# Substitutions in an antibody Fv designed against ThiS

The binder, an antibody Fv, covered a patch of β-strands and adjoining loops on the thiamine biosynthesis protein ThiS from Thermodesulfobacteriota, where hydrophobic side chains lay among charged ones. All structures and effects described here were computed rather than measured, and real binding may differ.

Target sequence: MDIICNGEQKNISPLTTLQDLALTLGLNPRGIVAELNGKIVEHGSFAEHTLREGDRVELIRFVGGG

Starting Fv: VH: EVQLVESGGGLVQPGGSLRLSCAASGFTIENKDIHWVRQAPGKGLEWVARIYPEVSYARYADSVKGRFTISADTSKNTAYLQMNSLRAEDTAVYYCAKEVVSRKLLGFDVWGQGTLVTVSS VL: DIQMTQSPSSLSASVGDRVTITCRASQDLYDGNNNDLAWYQQKPGKAPKLLIYWASRLQSGVPSRFSGSGSGTDFTLTISSLQPEDFATYYCQQLYDMPRTFGQGTKVEIK

Computed backbone of the complex, before any changes:
Amino acid sequence: MDIICNGEQKNISPLTTLQDLALTLGLNPRGIVAELNGKIVEHGSFAEHTLREGDRVELIRFVGGG
Amino acid sequence: EVQLVESGGGLVQPGGSLRLSCAASGFTIENKDIHWVRQAPGKGLEWVARIYPEVSYARYADSVKGRFTISADTSKNTAYLQMNSLRAEDTAVYYCAKEVVSRKLLGFDVWGQGTLVTVSS
Amino acid sequence: DIQMTQSPSSLSASVGDRVTITCRASQDLYDGNNNDLAWYQQKPGKAPKLLIYWASRLQSGVPSRFSGSGSGTDFTLTISSLQPEDFATYYCQQLYDMPRTFGQGTKVEIK
Repeated sequence: MDIICNGEQKNISPLTTLQDLALTLGLNPRGIVAELNGKIVEHGSFAEHTLREGDRVELIRFVGGG
Repeated sequence: EVQLVESGGGLVQPGGSLRLSCAASGFTIENKDIHWVRQAPGKGLEWVARIYPEVSYARYADSVKGRFTISADTSKNTAYLQMNSLRAEDTAVYYCAKEVVSRKLLGFDVWGQGTLVTVSS
Repeated sequence: DIQMTQSPSSLSASVGDRVTITCRASQDLYDGNNNDLAWYQQKPGKAPKLLIYWASRLQSGVPSRFSGSGSGTDFTLTISSLQPEDFATYYCQQLYDMPRTFGQGTKVEIK
């Protein structure tokens, strides 16, 4: 299925969570903030958000050393 | 008690600048969505900008992009709106508001009292 | 951007009347769990106040005469028996996506 991640189309497997996506991209889920379809997702809940066809995700790293 | 208080409004000439402040108490802004919403005299509500302070993640309305900058100082628990190149159509009451995004609620649940910005020659 | 259109723009009503305000979104606001639509009340010289979220959930401290209904693109705010303190302007807002957008407002005036 296809999503938009940081402005780019990305094909992912069904049942992929925000946590899975972050790890696949080599990111520490605790070192980023995610905006899913215009809403900020708190760090502790990434695994609770299963991605769907057409979802828009912005992954934002902590600025200033992280 | 949870509260937001805006300050910094006033009269400025076209092309001028102002900086608005939004001081929070009763909660910490670092991990909250903070928005600016404006209301021109006799008009409806218009969203202006948002910041998520933890990562300085900001979004802007097209009408203000390139002229306004939203920022936050988490040590002062305060968000700011720097307004440059002001135009007559920026005249409005400016509100700051906190958005809740949770399993229990979605909405702008806390609003400040507003601060008036008048842009006039 | 998602456009929000309210109807009517204004209305006149008497205390005790049932008042219905509608809001139409330019696209579906269902996020897979909830309809991401809120209603606000604003009295002159005051900030907006959250009344209803997720289209139909009543915010704490809001009188039960207020109710919300609808789904997808069509939503309704109802005041079952209008009280003197309910004369105000009402706004819908979508929170489905950025930018968050508001309807143009509905002014409820005394007849």

Binder residues carry the prefix H: (heavy chain) or L: (light chain), and unprefixed residues belong to the target. Numbering is sequential along each chain. Initially, CDR-H2 covered V33, E35, I40, I60 and F62, while CDR-H3 and the light chain met G38, K39, R52 and R56. Each mutant was made from, and compared with, the reference, meaning the best design up to that point.

## 1. H:Y52F/H:Y57E

H:Y52F/H:Y57E was predicted to impair binding severely, and no reliable complex was obtained. In CDR-H2, H:Y52 had rested on V33 and I40, while H:Y57 had hydrogen-bonded to E35 and covered I40 and I60. Replacing the latter ring with a carboxylate beside E35 was plausibly the more disruptive change.

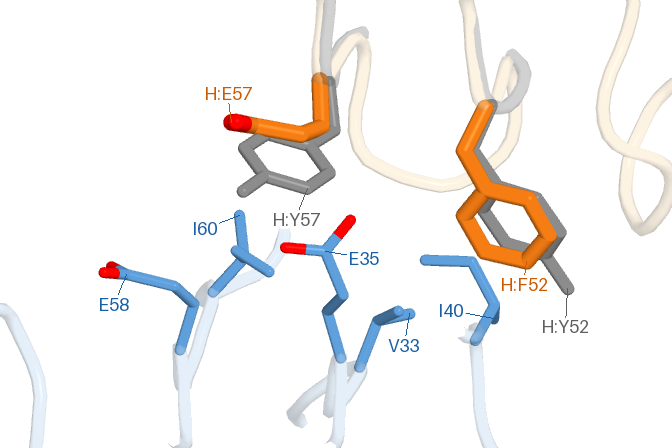
H:Y57E/H:Y52F overlaid on the reference pose near V33, E35, I40 and I60, with old side chains gray, new ones orange and target residues blue. Dashes in these pictures mark polar contacts in a single prediction; the text goes by what most predictions agree on, which may be fewer bonds.

## 2. H:E54A/L:D36P

Computed binding fell sharply with H:E54A/L:D36P, leaving the pose uncertain. H:E54 had hydrogen-bonded to H43 and touched F62, and L:D36 in CDR-L1 had formed a salt bridge with K39. Proline removed that charge and may also have distorted the loop.

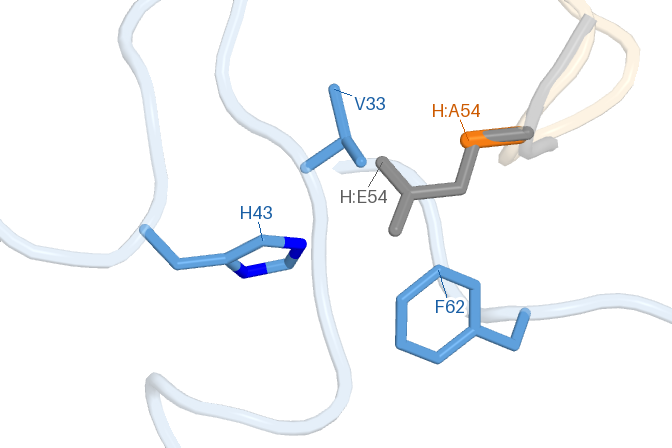
H:E54A overlaid on the reference pose near V33, H43 and F62.

## 3. H:R50K/H:L106M

H:R50K/H:L106M underperformed in silico. Lysine preserved the salt bridge from CDR-H2 to E35, but methionine in CDR-H3 did not maintain the leucine's contact with K39. H:Y57 also lost contact with I40, suggesting a looser fit.

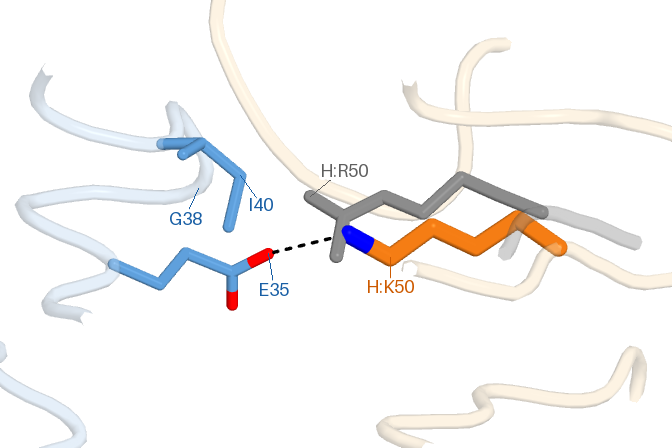
H:R50K with E35, G38 and I40.

## 4. H:R50K/H:R103Y/L:Y96D

Predicted affinity was lower for H:R50K/H:R103Y/L:Y96D. H:K50 still paired with E35. In CDR-H3, H:Y103 hydrogen-bonded to E48 and lay against H49, where arginine had only grazed E48, and L:D96 exchanged a backbone hydrogen bond to K39 for a salt bridge. These gains apparently did not offset losses that included the H:E54 bond to H43 and the H:Y57 contact with I40.

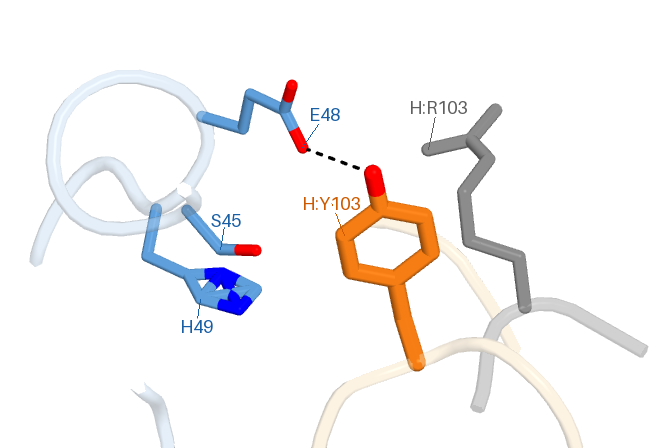
H:R103Y with S45, E48 and H49.

## 5. H:Y52L/L:D31N

H:Y52L/L:D31N was inferior by the score. Leucine still touched V33 and I40, and L:N31 retained the backbone hydrogen bond to R52. H:Y57 again lost I40, so the ring of H:Y52 may have helped to seat its neighbor.

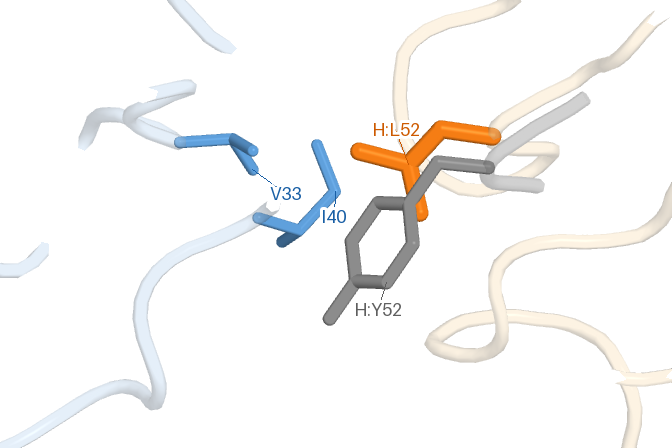
H:Y52L with V33 and I40.

## 6. H:D33N/H:L106D

H:D33N/H:L106D was predicted to improve binding and became the reference. In CDR-H1, neutral H:N33 settled against I40, which aspartate had hardly reached. H:D106 replaced a nonpolar contact with K39 by a salt bridge, and L:D31 also paired with this lysine, although L:L95 and L:Y96 lost their backbone hydrogen bonds to it. Charge complementarity at K39 and less charge beside I40 could both have contributed.

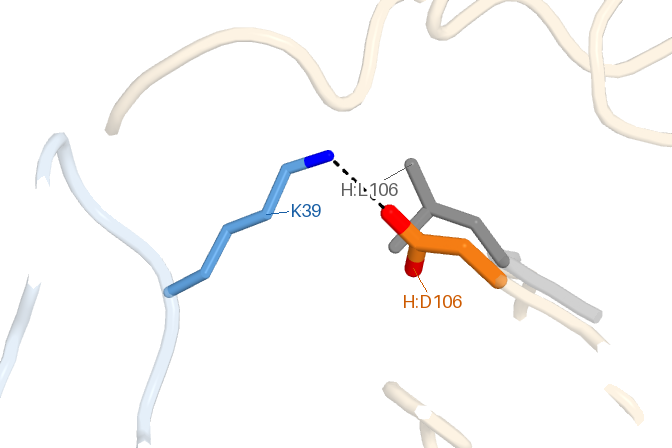
H:L106D with K39.

## 7. H:N31I/H:R50Y/H:R103K

H:N31I/H:R50Y/H:R103K underperformed greatly in silico and could not be placed with confidence. In the reference, H:N31 only skirted E42, H:R103 paired with E48, and H:R50 paired with E35 while resting on I40. Tyrosine could not reproduce the salt bridge to E35, making it a likely contributor.

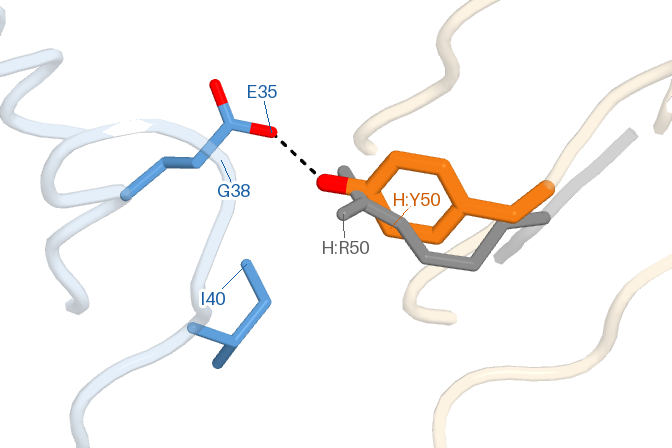
H:R50Y with E35, G38 and I40.

## 8. H:R50K/H:D106N

Predicted affinity was much lower for H:R50K/H:D106N, whose binding mode was unresolved. Asparagine removed the charge that had paired H:D106 with K39, and lysine replaced the arginine that met both E35 and I40. Because H:R50K had appeared in milder setbacks on the earlier reference, the lost acid probably added to the damage.

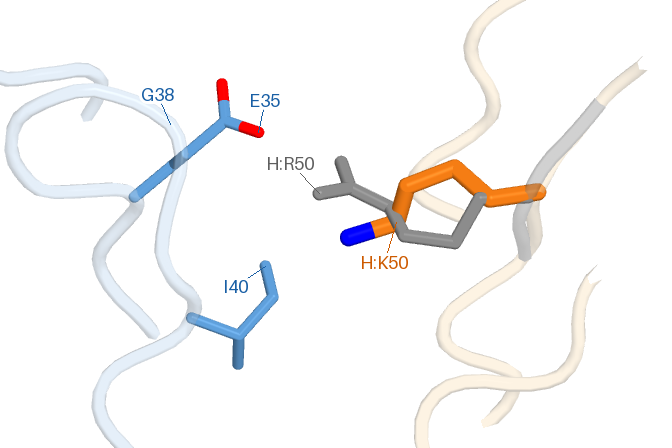
H:R50K overlaid on the reference pose near E35, G38 and I40.

## 9. L:L95S/L:D97G

Computed binding went up with L:L95S/L:D97G, and both CDR-L3 substitutions were carried forward. Serine hydrogen-bonded to K39, which leucine had only brushed, while glycine gave up the salt bridge to R56 and lay loosely by G38. L:D36 moved against K39, L:D31 lost its pairing with it, H:V101 shifted from K39 to I40, and L:Y30 gained a backbone hydrogen bond to R52. Smaller residues may have let the loops settle around the lysine.

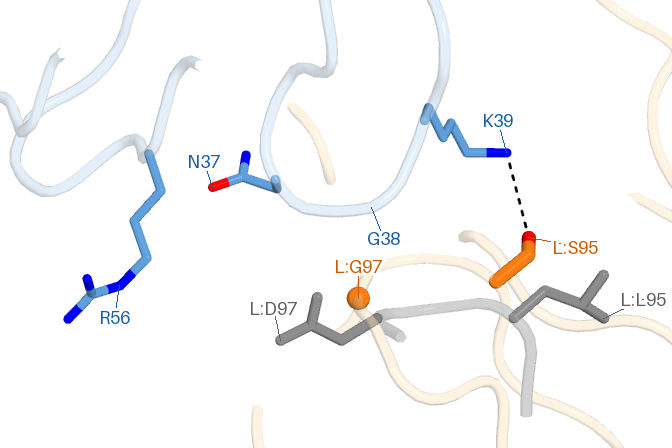
L:D97G/L:L95S with N37, G38, K39 and R56.

## 10. H:N33F/L:N33H

H:N33F/L:N33H was far inferior by the score and yielded no dependable pose. In the current reference, H:N33 only lightly touched I40, as L:N33 did E48. Such marginal contacts did not explain the drop, although the larger rings may have been hard to accommodate.

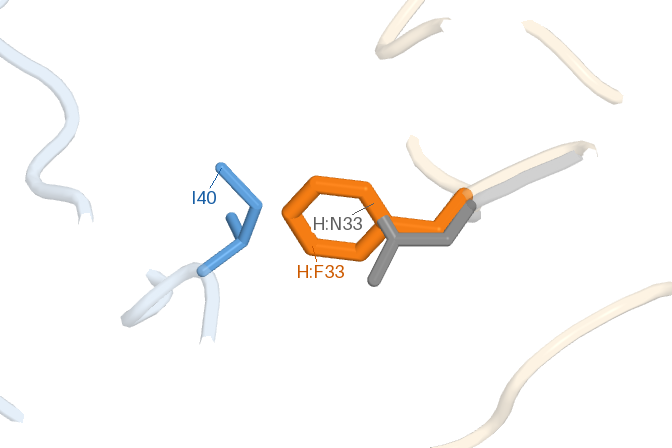
H:N33F overlaid on the reference pose near I40.

## 11. L:Y30M/L:G32Y

With L:Y30M/L:G32Y, computed binding went down steeply. In CDR-L1, methionine lost the backbone hydrogen bond to R52, while L:Y32 rested on R52 and bonded to the T50 backbone, and L:D31 paired with R52. However, L:Y96 lost the contacts it had by then made with N37 and G38, and L:R100 approached the like charge of K39. The new contacts seemed to come at the expense of CDR-L3.

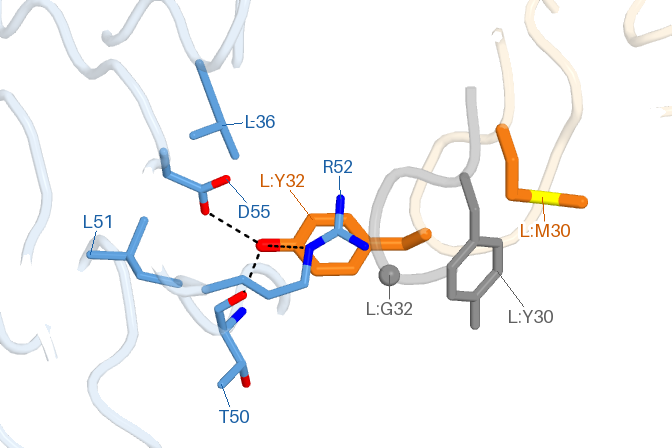
L:G32Y/L:Y30M with T50, L51, R52 and D55.

## 12. L:Y30I/L:Y96R

L:Y30I/L:Y96R was predicted to impair binding. Isoleucine did not keep the backbone bond to R52. Arginine still touched N37 but lacked the tyrosine's hydrogen bonds to N37 and the G38 backbone, and L:S95 released K39. The two tyrosines may together have positioned the light-chain loops.

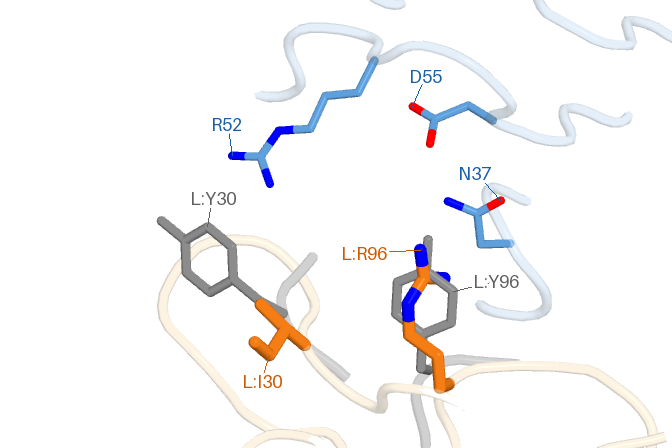
L:Y96R/L:Y30I with N37, R52 and D55.

## 13. H:R59W/L:D36E

Predicted affinity dropped greatly with H:R59W/L:D36E, and the complex became ill-defined. Tryptophan in CDR-H2 removed the charge that had paired H:R59 with E35. Glutamate kept the charge of L:D36, but its extra length may have fitted poorly against K39.

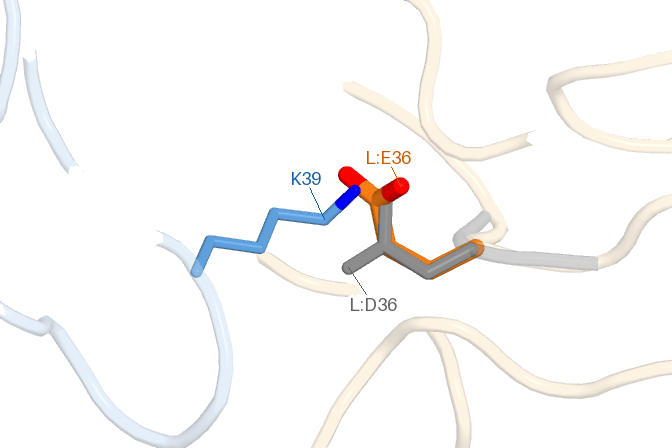
L:D36E overlaid on the reference pose near K39.

## 14. L:D36N/L:S95R

L:D36N/L:S95R underperformed by a wide margin in silico. Asparagine reduced the salt bridge with K39 to a hydrogen bond, and arginine, replacing the serine partner of K39, bonded to it through backbone only. H:R50 lost contact with G38 and I40, and H:V101 returned from I40 to K39. A more positive environment presumably suited the lysine poorly.

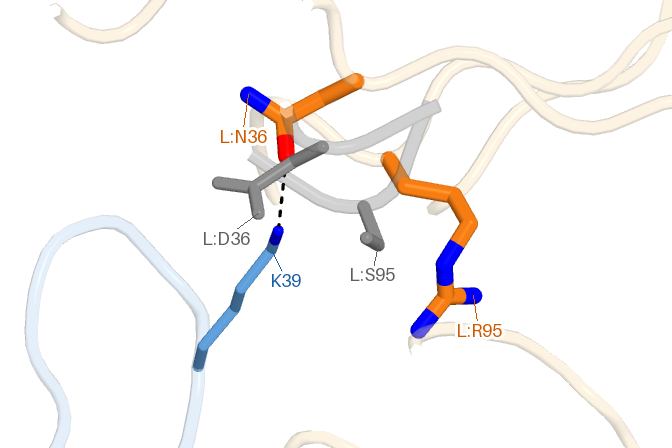
L:D36N/L:S95R with K39.

## 15. H:Y57G/L:Y96H

H:Y57G/L:Y96H was predicted to impair binding heavily, with no trustworthy pose. Glycine deleted the side chain spanning E35, I40 and I60, and histidine replaced the tyrosine that engaged N37 and G38. Both chains therefore probably lost an anchor.

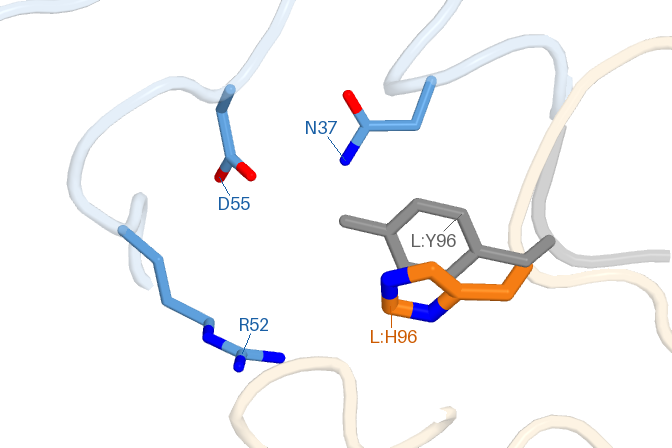
L:Y96H with N37, R52 and D55.

## 16. H:R59Y/L:G32A

Computed binding went down markedly for H:R59Y/L:G32A. Alanine, like glycine, scarcely reached R52, whereas H:Y59 lost the E35 salt bridge and found no lasting replacement. H:S102 gained backbone bonds to I40 and E42, but H:R50 left G38 and I40, and H:E54 lost H43 and approached the like-charged E42. The missing salt bridge may have allowed the heavy chain to slip.

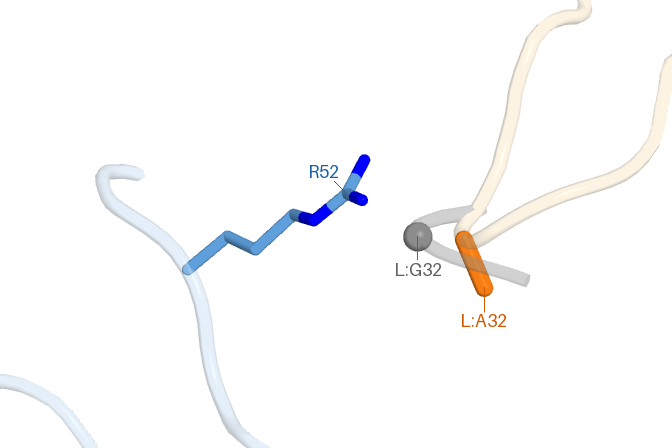
L:G32A with R52.

## 17. L:Y30T/L:S95D

L:Y30T/L:S95D proved much inferior by the score. Threonine lost the backbone bond to R52, and aspartate, despite its charge, hardly contacted K39, to which serine had hydrogen-bonded. L:D31 paired with the lysine instead, and L:Y96 detached from N37 and G38. L:Y96 had lost hydrogen bonds in every mutant lacking L:Y30, suggesting that one tyrosine supported the other.

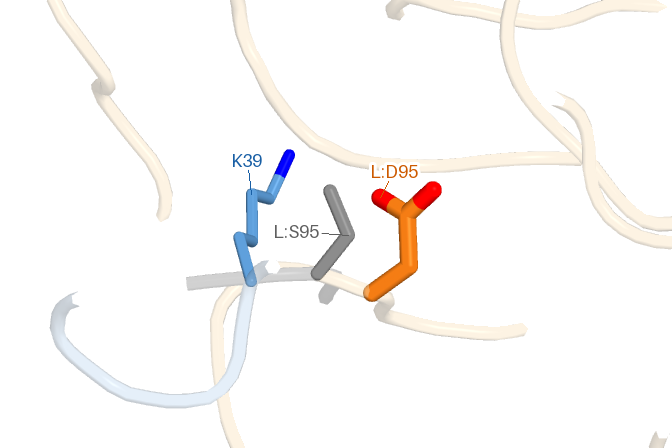
L:S95D with K39.

## 18. H:E30I/H:E54L/H:F108M

H:E30I/H:E54L/H:F108M outperformed the reference in silico and was retained. H:L54 gave up the hydrogen bond to H43 but stayed against F62, and H:Y52 gained packing and a hydrogen bond with E42. Positions H:30 and H:108 made no persistent target contact before or after. Removing negative charge near E42 may have helped, but the three effects were not separated.

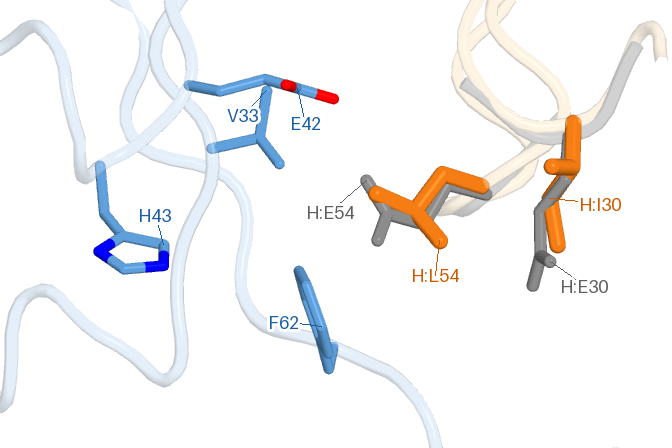
H:E54L/H:E30I with V33, E42, H43 and F62.

## Final design and the preferences of the target

The best design was mutant 18, which carried H:E30I/H:D33N/H:E54L/H:L106D/H:F108M/L:L95S/L:D97G. Its interface was modelled with confidence, and its predicted affinity was far higher than that of the starting Fv.

Final Fv: VH: EVQLVESGGGLVQPGGSLRLSCAASGFTIINKNIHWVRQAPGKGLEWVARIYPLVSYARYADSVKGRFTISADTSKNTAYLQMNSLRAEDTAVYYCAKEVVSRKLDGMDVWGQGTLVTVSS VL: DIQMTQSPSSLSASVGDRVTITCRASQDLYDGNNNDLAWYQQKPGKAPKLLIYWASRLQSGVPSRFSGSGSGTDFTLTISSLQPEDFATYYCQQSYGMPRTFGQGTKVEIK

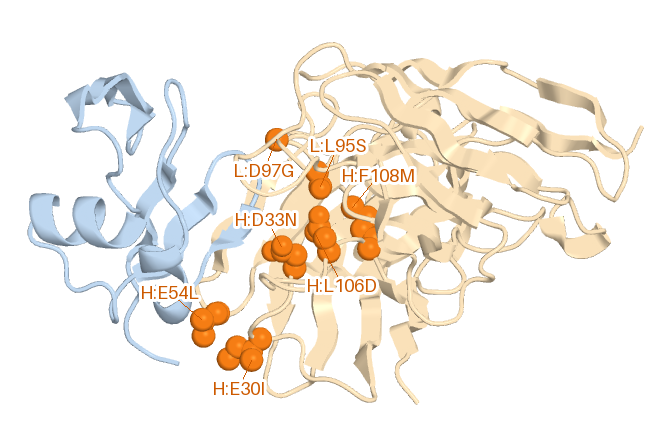
The whole final complex, with the target pale blue, the binder pale orange and side chains that differ from the start as orange spheres.

Because substitutions were always combined, preferences at single positions remained inferences. The predictions favored tyrosines at H:52 and H:57 and aliphatic residues at H:54 and H:55 over the hydrophobic patch of V33, I40, I60 and F62, with the tyrosines also hydrogen-bonding to E42 and E35. They favored arginines at H:50 and H:59 to pair with E35, and at H:103 for E48. K39 was best served by aspartates at H:106 and L:36 and a small hydroxyl side chain at L:95, while tyrosines at L:30 and L:96 held R52 and the N37–G38 turn. The salt bridge to R56 and the hydrogen bond to H43 appeared dispensable.

The predictions disfavored mutants that removed the charged partners of E35 or K39, replaced the interface tyrosines, or added bulk at H:33 or L:32. Even the charge-preserving H:R50K and L:D36E appeared only in inferior mutants, and acids at L:95 or L:96 brought no overall gain, suggesting that side-chain length and placement mattered alongside charge.